# Designing a nanobody against a histidine triad nucleotide-binding protein

The target is a histidine triad nucleotide-binding protein from Spirochaetaceae, or possibly one domain of it: MSIFEKILRKEIPANIIYEDDYAIAFPDIAPQAPIHILVVPKHPAKNFSDTAQWSPEARAGYMQSINQVIAQLNLTDGYRLVFNTGEDGGQTVDYLHLHILAGKAMSWPPFPL

The starting nanobody, numbered sequentially along its chain: QVQLQESGGGLVQAGGSLRLSCAASRSIDNVLVSNWYRQPPGMQRELVATINRSGSTKYADSVKGRFTISRDRARNTVYLQMNSLKPEDTGVYYCNALYDEDDGYTLRLYWGQGTQVTVSS

In silico complex, binder last:
Amino acid sequence: MSIFEKILRKEIPANIIYEDDYAIAFPDIAPQAPIHILVVPKHPAKNFSDTAQWSPEARAGYMQSINQVIAQLNLTDGYRLVFNTGEDGGQTVDYLHLHILAGKAMSWPPFPL
Amino acid sequence: QVQLQESGGGLVQAGGSLRLSCAASRSIDNVLVSNWYRQPPGMQRELVATINRSGSTKYADSVKGRFTISRDRARNTVYLQMNSLKPEDTGVYYCNALYDEDDGYTLRLYWGQGTQVTVSS
């Protein structure tokens, strides 16, 4: 059971800033930007590709949850949305989660050279 | 710890105005975003208005042109000016604020206790 599943089950605490039927959102404990929020779906998936097996309602619900978090954060200066997948993608937790990064200028390419 | 205290709610006739205040027990200079939500009777809480650190504002479509969010940094207070009130604006209004804590590692969301707004026809 991943740490995110424990947070969803309320077995460990998080500073939840958003919750609906499809997702919870909370700050990353090791932030990489002034705003670093994780959006974790309630419908299970290991990575983004697994969402292909979700119902259309579950996919639409999660997308709507992401948009609501963005609205609540009022990210008018811009933001970056990141799903990490696999080792090369930097995935370290085997439960789907979106990183919302904001509050600073972010370079391109999106990785150190 | 931060405490947020809402005030300014009450009973008002349709077409009237109210100004809600959200007073913070700590400086709002470290607030990244402040929000107003409302919870209509028997419904889920919904986002009404937001103001970020740079002063940019956004509003729910249902309140655009009628409600204004603002803040007074000297008084550590965020306001919601509500004009042209309708019965559908009835509900409990909550403020929250996302603080960048002094430790440099923690964002914390604080909620107020809520204030009732009732708009009679």

Every structure and binding outcome here is a prediction from a modeled interface, not a measurement.

## Round 1: T57S and L107V

Do T57S and L107V weaken or strengthen the binder's predicted grip on the target?

Result: They weaken it. Both changes shorten a binder side chain, one in CDR2 and one in CDR3. Neither the start nor the variant has a reliable placement on the target, so contacts cannot explain the loss. The start remains the running best.

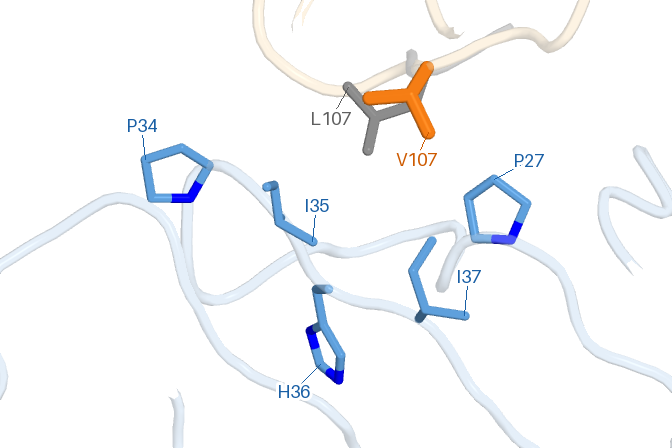
L107V near target P27, P34, I35, H36 and I37, with the old side chain gray, the new one orange and target residues blue. These views use one predicted model apiece and draw its polar contacts as dashes; the text follows the consensus of the predictions, so the two can differ.

## Round 2: N35L and S56T

Is the N35L, S56T variant predicted to out-bind the running best?

Result: No, it roughly ties. N35L trades an amide for a hydrocarbon in CDR1, and S56T adds a methyl group in CDR2. With both placements uncertain, the tie says little about either position. Neither change is kept.

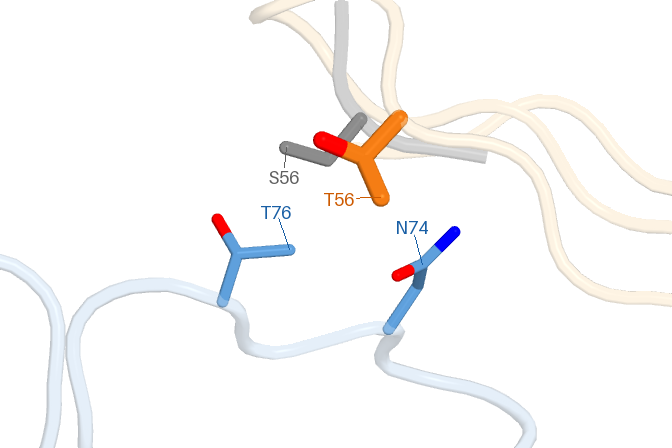
S56T near target N74 and T76.

## Round 3: R108G

Which way does the predicted affinity move with R108G?

Result: Downward. The change removes a long, positively charged side chain from CDR3 and frees the backbone. Either effect could matter, but there are no dependable contacts to decide between them. The binder keeps R108.

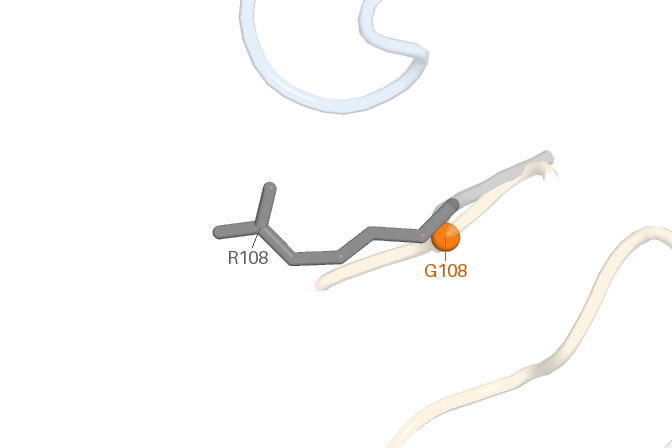
R108G with the old binder laid onto the new pose, and no target residue close enough to draw.

## Round 4: N35S, N52E and T106Q

Is the modeled grip looser or tighter with N35S, N52E and T106Q?

Result: Looser. These changes shrink a polar side chain in CDR1, add a negative charge to CDR2 and lengthen a side chain in CDR3. The binding position is still unresolved, leaving the cause unknown. All three are dropped.

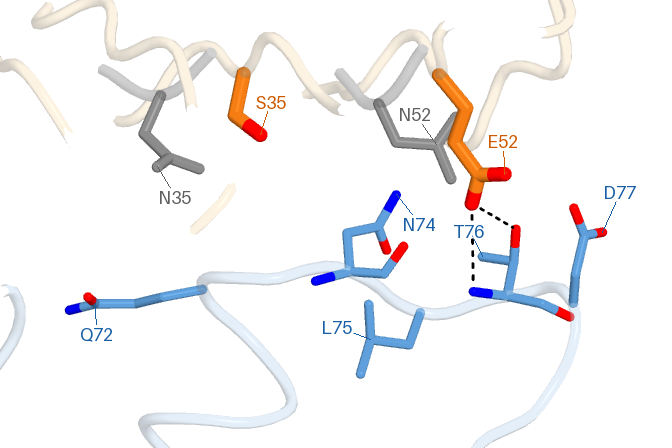
N52E and N35S near target Q72, N74, L75, T76 and D77.

## Round 5: L32V

Can the L32V variant out-bind the running best in the prediction?

Result: Yes, by a wide margin. The binder goes from an uncertain placement to a defined one, with V32 in CDR1 resting against target I35. Valine is hydrophobic like leucine but shorter, so it plausibly covers that isoleucine while letting the rest of the binder sit close. This single change accounts for the gain, and the variant becomes the running best.

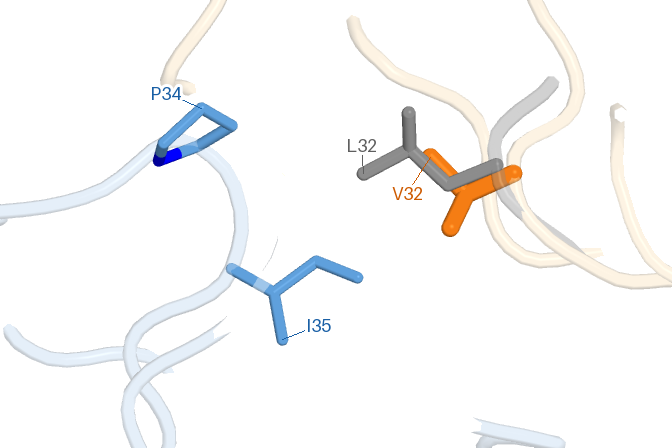
L32V beside target P34 and I35.

## Round 6: T57S and L107A

In which direction do T57S and L107A move the computed affinity?

Result: Sharply downward. In the running best, binder T57 only grazes target N74, while binder L107 lies against target P27. The variant has no reliable placement. Losing leucine's hydrophobic reach is the likelier cause, and would fit round 1, but T57S accompanies the change at 107 both times. Both changes are discarded.

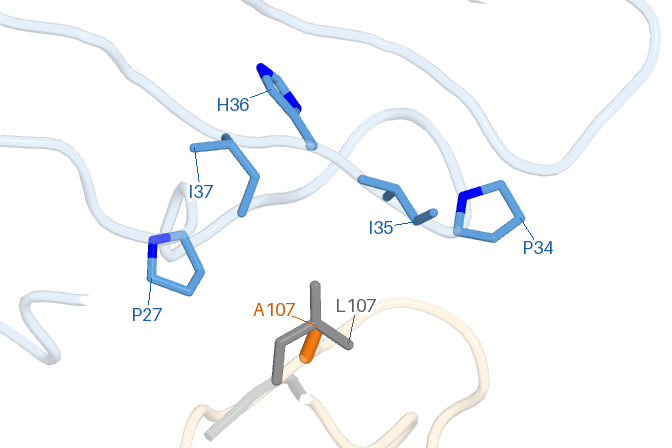
L107A near target P27, P34, I35, H36 and I37.

## Round 7: K58S, Y105G and T106N

Do K58S, Y105G and T106N strengthen or weaken the expected grip?

Result: They strengthen it. In CDR2, K58 brushes target N74 and T76, whereas S58 brushes only N74. In CDR3, Y105 leans on target P31, whereas G105 makes only faint contact with P31 and P34. Binder position 106 has no lasting contact in either form.

Elsewhere, binder N52 gains a hydrogen bond to target N74, while the hydrogen bonds from binder T50 to target N74 and from binder R108 to target N15 disappear. Shedding bulk may let the loops settle differently, though no one change can take the credit. All three enter the running best.

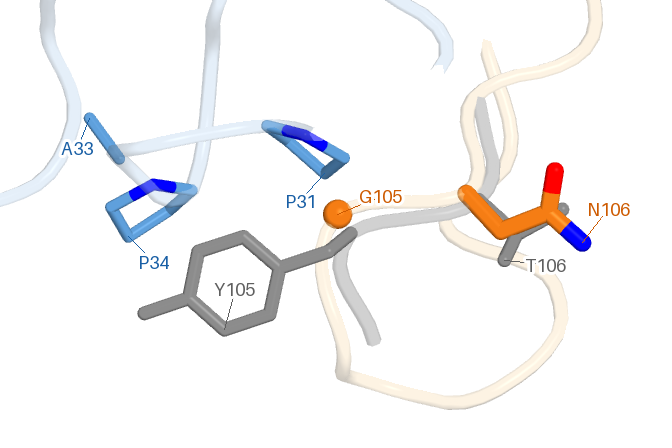
Y105G and T106N near target P31, A33 and P34.

## Round 8: S54R and G104L

Should the S54R, G104L variant out-bind the running best, according to the prediction?

Result: Yes, it should. Binder S54 in CDR2 scarcely reaches target D77, but the long, positive R54 lies against that aspartate and forms a salt bridge with it. In CDR3, position 104 only skims target P31, whether glycine or leucine. The charge pair is the likelier source of the gain, although it is not tested alone. Both changes are carried forward.

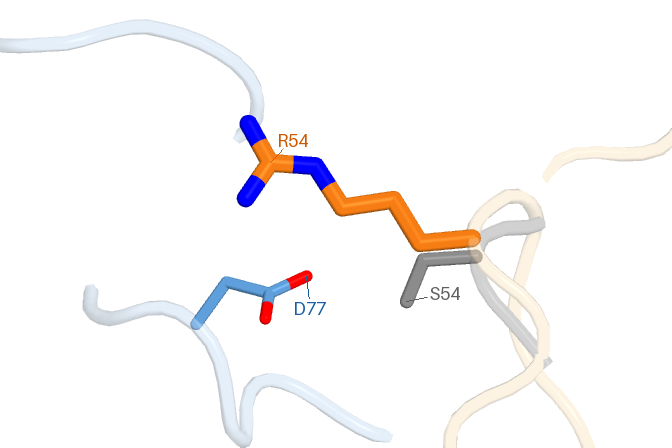
S54R beside target D77.

## Round 9: D100P and L107Y

Where does the predicted affinity go with D100P and L107Y?

Result: Far downward. Both changes are in CDR3, where D100 lightly contacts target P34. Binder L107 does more, nestling against target P27 and I35 while its backbone hydrogen-bonds to target N15. The variant loses its defined placement. Tyrosine may be too large for leucine's spot, or proline may distort the loop. Neither is kept.

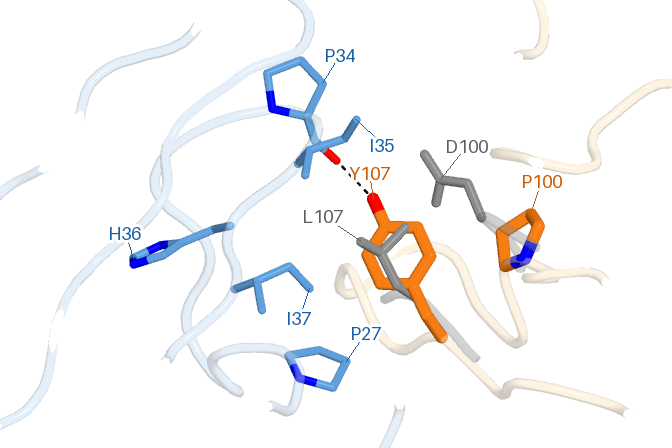
L107Y and D100P near target P27, P34, I35, H36 and I37.

## Round 10: V32M, N52S and S56Q

Does the modeled grip tighten or loosen with V32M, N52S and S56Q?

Result: It loosens greatly. Binder M32 still meets target I35, and binder Q56 keeps the backbone hydrogen bond to target N74. The visible loss is at binder position 52: asparagine hydrogen-bonds to target D77 and the backbone of N74, while serine stays against N74 without those bonds. Serine is probably too short to make them, though the other changes may also cost something. The running best stands.

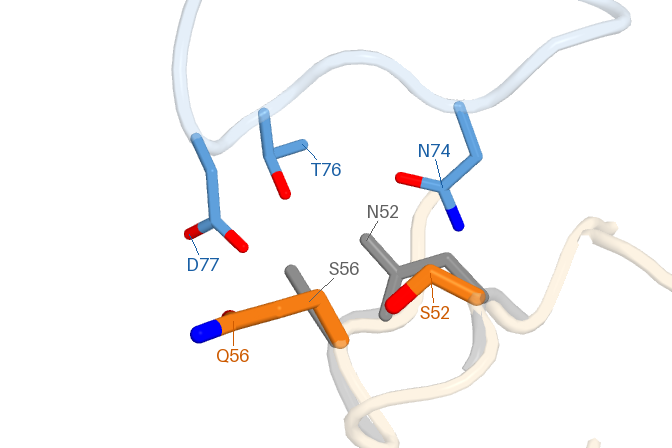
S56Q and N52S near target N74, T76 and D77.

## Round 11: V33I and S58I

Is the V33I, S58I variant expected to out-bind the running best?

Result: No, it falls far short. Binder V33 in CDR1 sits against target L73, and I33 extends to N74 as well. Binder S58 only brushes target N74, whereas I58 presses against N74 and T76. Added contact is therefore no guarantee of improvement. One reading is that hydrocarbon bulk crowds a polar patch better served by hydrogen-bonding partners. Both changes are dropped.

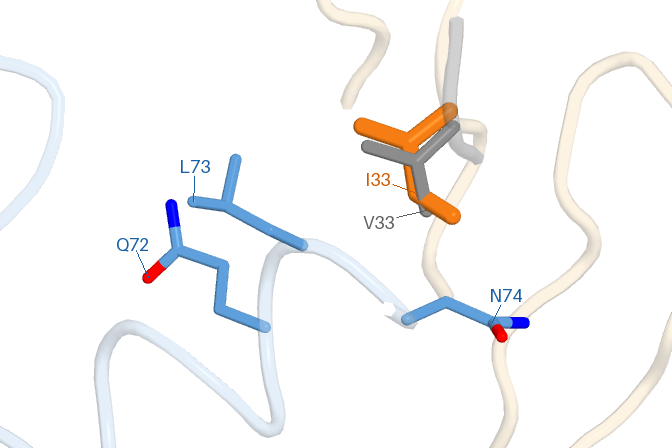
V33I beside target Q72, L73 and N74.

## Round 12: V32M and D100M

Which way do V32M and D100M shift the computed affinity?

Result: Downward. Binder M32 contacts target I35 as valine does, and binder M100 makes fuller contact with target P34 than aspartate does. These contacts do not explain the decline. A preference for a short side chain at 32 would fit rounds 5 and 10, but V32M is never tested alone. The binder keeps V32 and D100.

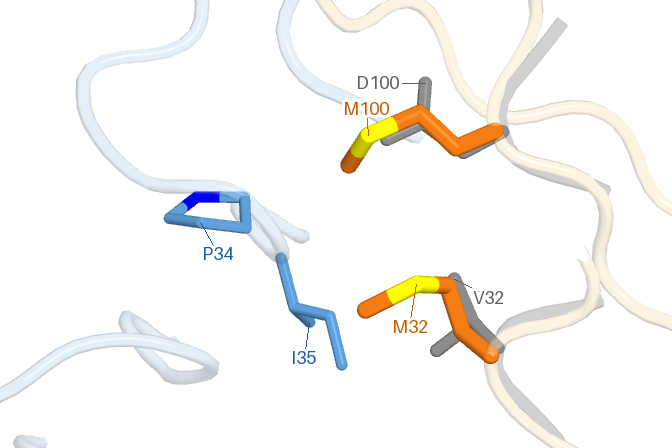
V32M and D100M near target P34 and I35.

## Round 13: N52H, R54Y and L109S

Do N52H, R54Y and L109S weaken or strengthen the predicted hold?

Result: They weaken it severely, and the placement becomes unreliable. In the running best, binder N52 hydrogen-bonds to target N74 and D77, binder R54 pairs with D77, and binder L109 in CDR3 covers target I17. Histidine alters the hydrogen-bonding geometry, tyrosine lacks the positive charge, and serine offers little hydrophobic surface. Any of these could be responsible, and none is kept.

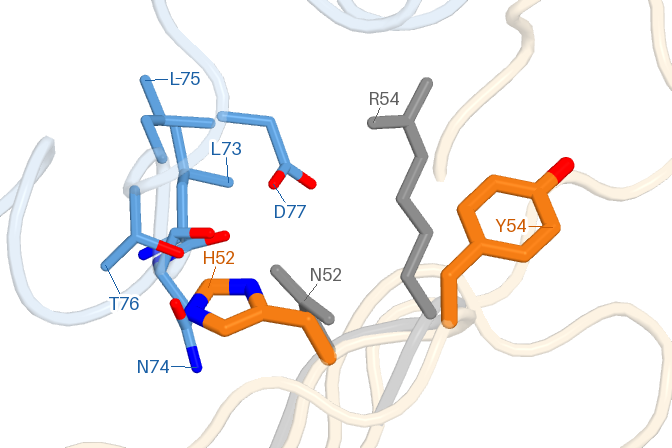
N52H and R54Y, laid onto the earlier design's pose, near target L73, N74, L75, T76 and D77.

## Round 14: L107E, R108M and L109V

Can the L107E, R108M, L109V variant beat the running best in modeled binding?

Result: No, it trails far behind, with no trustworthy placement. Binder L107 normally meets target P27 and I35, and binder L109 meets target I17, while binder R108 only grazes target N15. Glutamate would bring a charge to a nonpolar surface, and valine may not reach I17 well. These are plausible causes that the round cannot separate. The running best is unchanged.

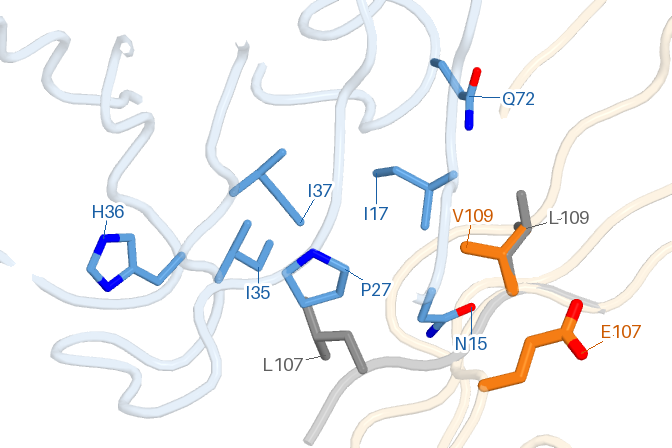
L107E and L109V, laid onto the earlier design's pose, near target N15, I17, P27 and I35.

## Round 15: V33D, N35F and L104F

In which direction does the expected affinity move with V33D, N35F and L104F?

Result: Steeply downward, and the binding position is no longer clear. Aspartate would put a charge where binder V33 meets hydrophobic target L73. Phenylalanine's side chain cannot replace the hydrogen bond from binder N35 to the backbone of target Q72. Binder L104 has only slight contact with target P31, so the CDR1 changes are the stronger suspects. All three are discarded.

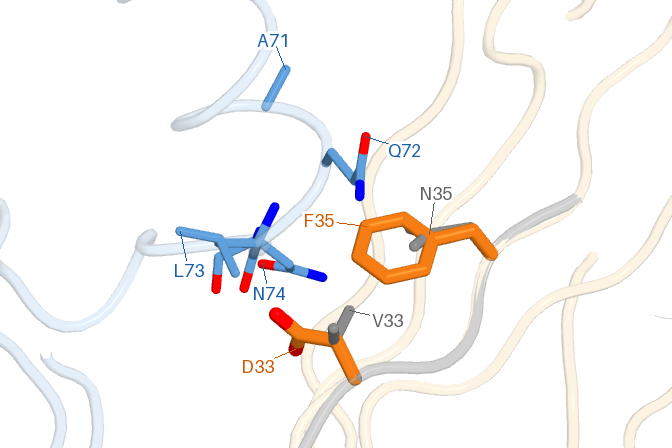
V33D and N35F, laid onto the earlier design's pose, near target A71, Q72, L73 and N74.

## Round 16: T50Y

Does T50Y strengthen or weaken the computed grip?

Result: It weakens it greatly. In the running best, binder T50 in CDR2 sits against target N74 and has regained its hydrogen bond to it. With tyrosine, no dependable placement remains. Both side chains carry a hydroxyl, but tyrosine holds it at the end of a large ring, which probably cannot fit this close to the target. The binder keeps T50.

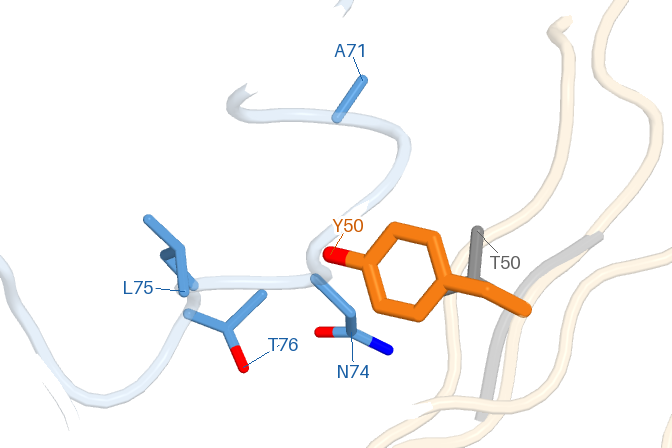
T50Y, laid onto the earlier design's pose, near target A71, N74, L75 and T76.

## Round 17: G105L

Is the G105L variant predicted to out-bind the running best?

Result: No, it falls short. Binder L105 settles against target P31 and P34, which glycine only skims, but binder L107 loses its contact with target I35. Bulk at 105, or the loss of glycine's flexibility, may pull CDR3 away from a more useful contact. That would also fit round 7, where replacing tyrosine with glycine is part of a gain. The binder keeps G105.

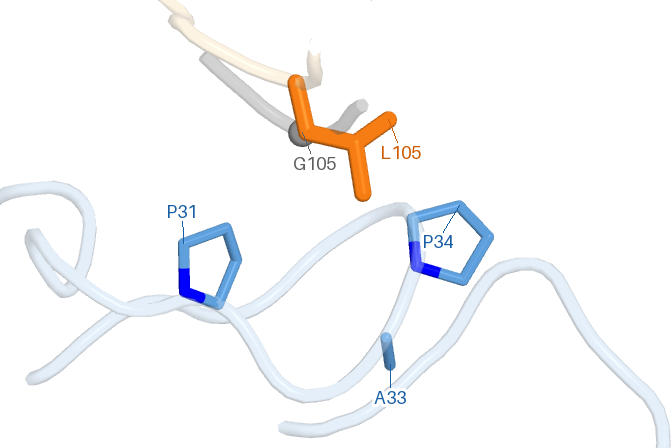
G105L near target P31, A33 and P34.

## The final design

The overall best is the round 8 design, carrying L32V, S54R, K58S, G104L, Y105G and T106N. It is predicted to bind far better than the start, with a confidently modeled interface.

Final sequence: QVQLQESGGGLVQAGGSLRLSCAASRSIDNVVVSNWYRQPPGMQRELVATINRRGSTSYADSVKGRFTISRDRARNTVYLQMNSLKPEDTGVYYCNALYDEDDLGNLRLYWGQGTQVTVSS

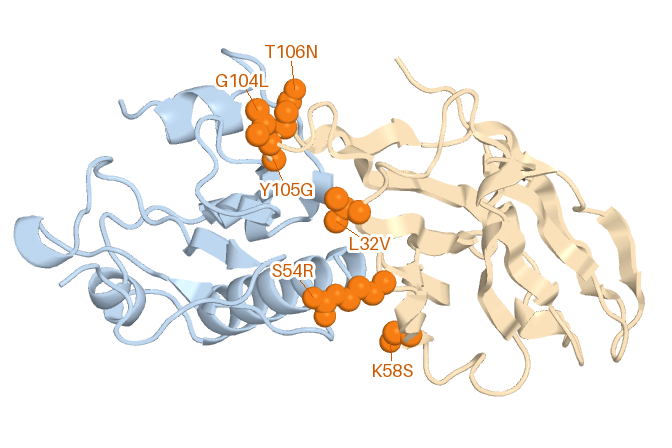
The whole final complex, with the target pale blue, the binder pale orange and the side chains that differ from the start as orange spheres.

## What this target wants from a binder

On the target's nonpolar surfaces, the predictions favor aliphatic side chains of the right size. Binder V32 meets target I35, V33 meets L73, L107 meets P27 and I35, and L109 meets I17. The backbone of binder L107 also hydrogen-bonds to target N15. Valine at 32 has the clearest support, since that change alone yields a large predicted gain.

Around target Q72, N74 and D77, they favor well-placed polar partners. Binder N35 and framework Y37 hydrogen-bond to target Q72, with framework L47 resting on neighboring target A71. Binder T50, N52 and the backbone of S56 hydrogen-bond to target N74. Target D77 takes a hydrogen bond from binder N52 and a salt bridge from binder R54.

The predictions argue against a large ring at binder position 50 and against leucine in place of G105. More tentatively, because these changes come in groups, they disfavor longer side chains at 32, extra hydrocarbon near target N74, negative charges at 33 or 107, and replacing N52, L107 or L109. They favor keeping the hydrogen bonds and close hydrophobic fits intact over simply adding contact.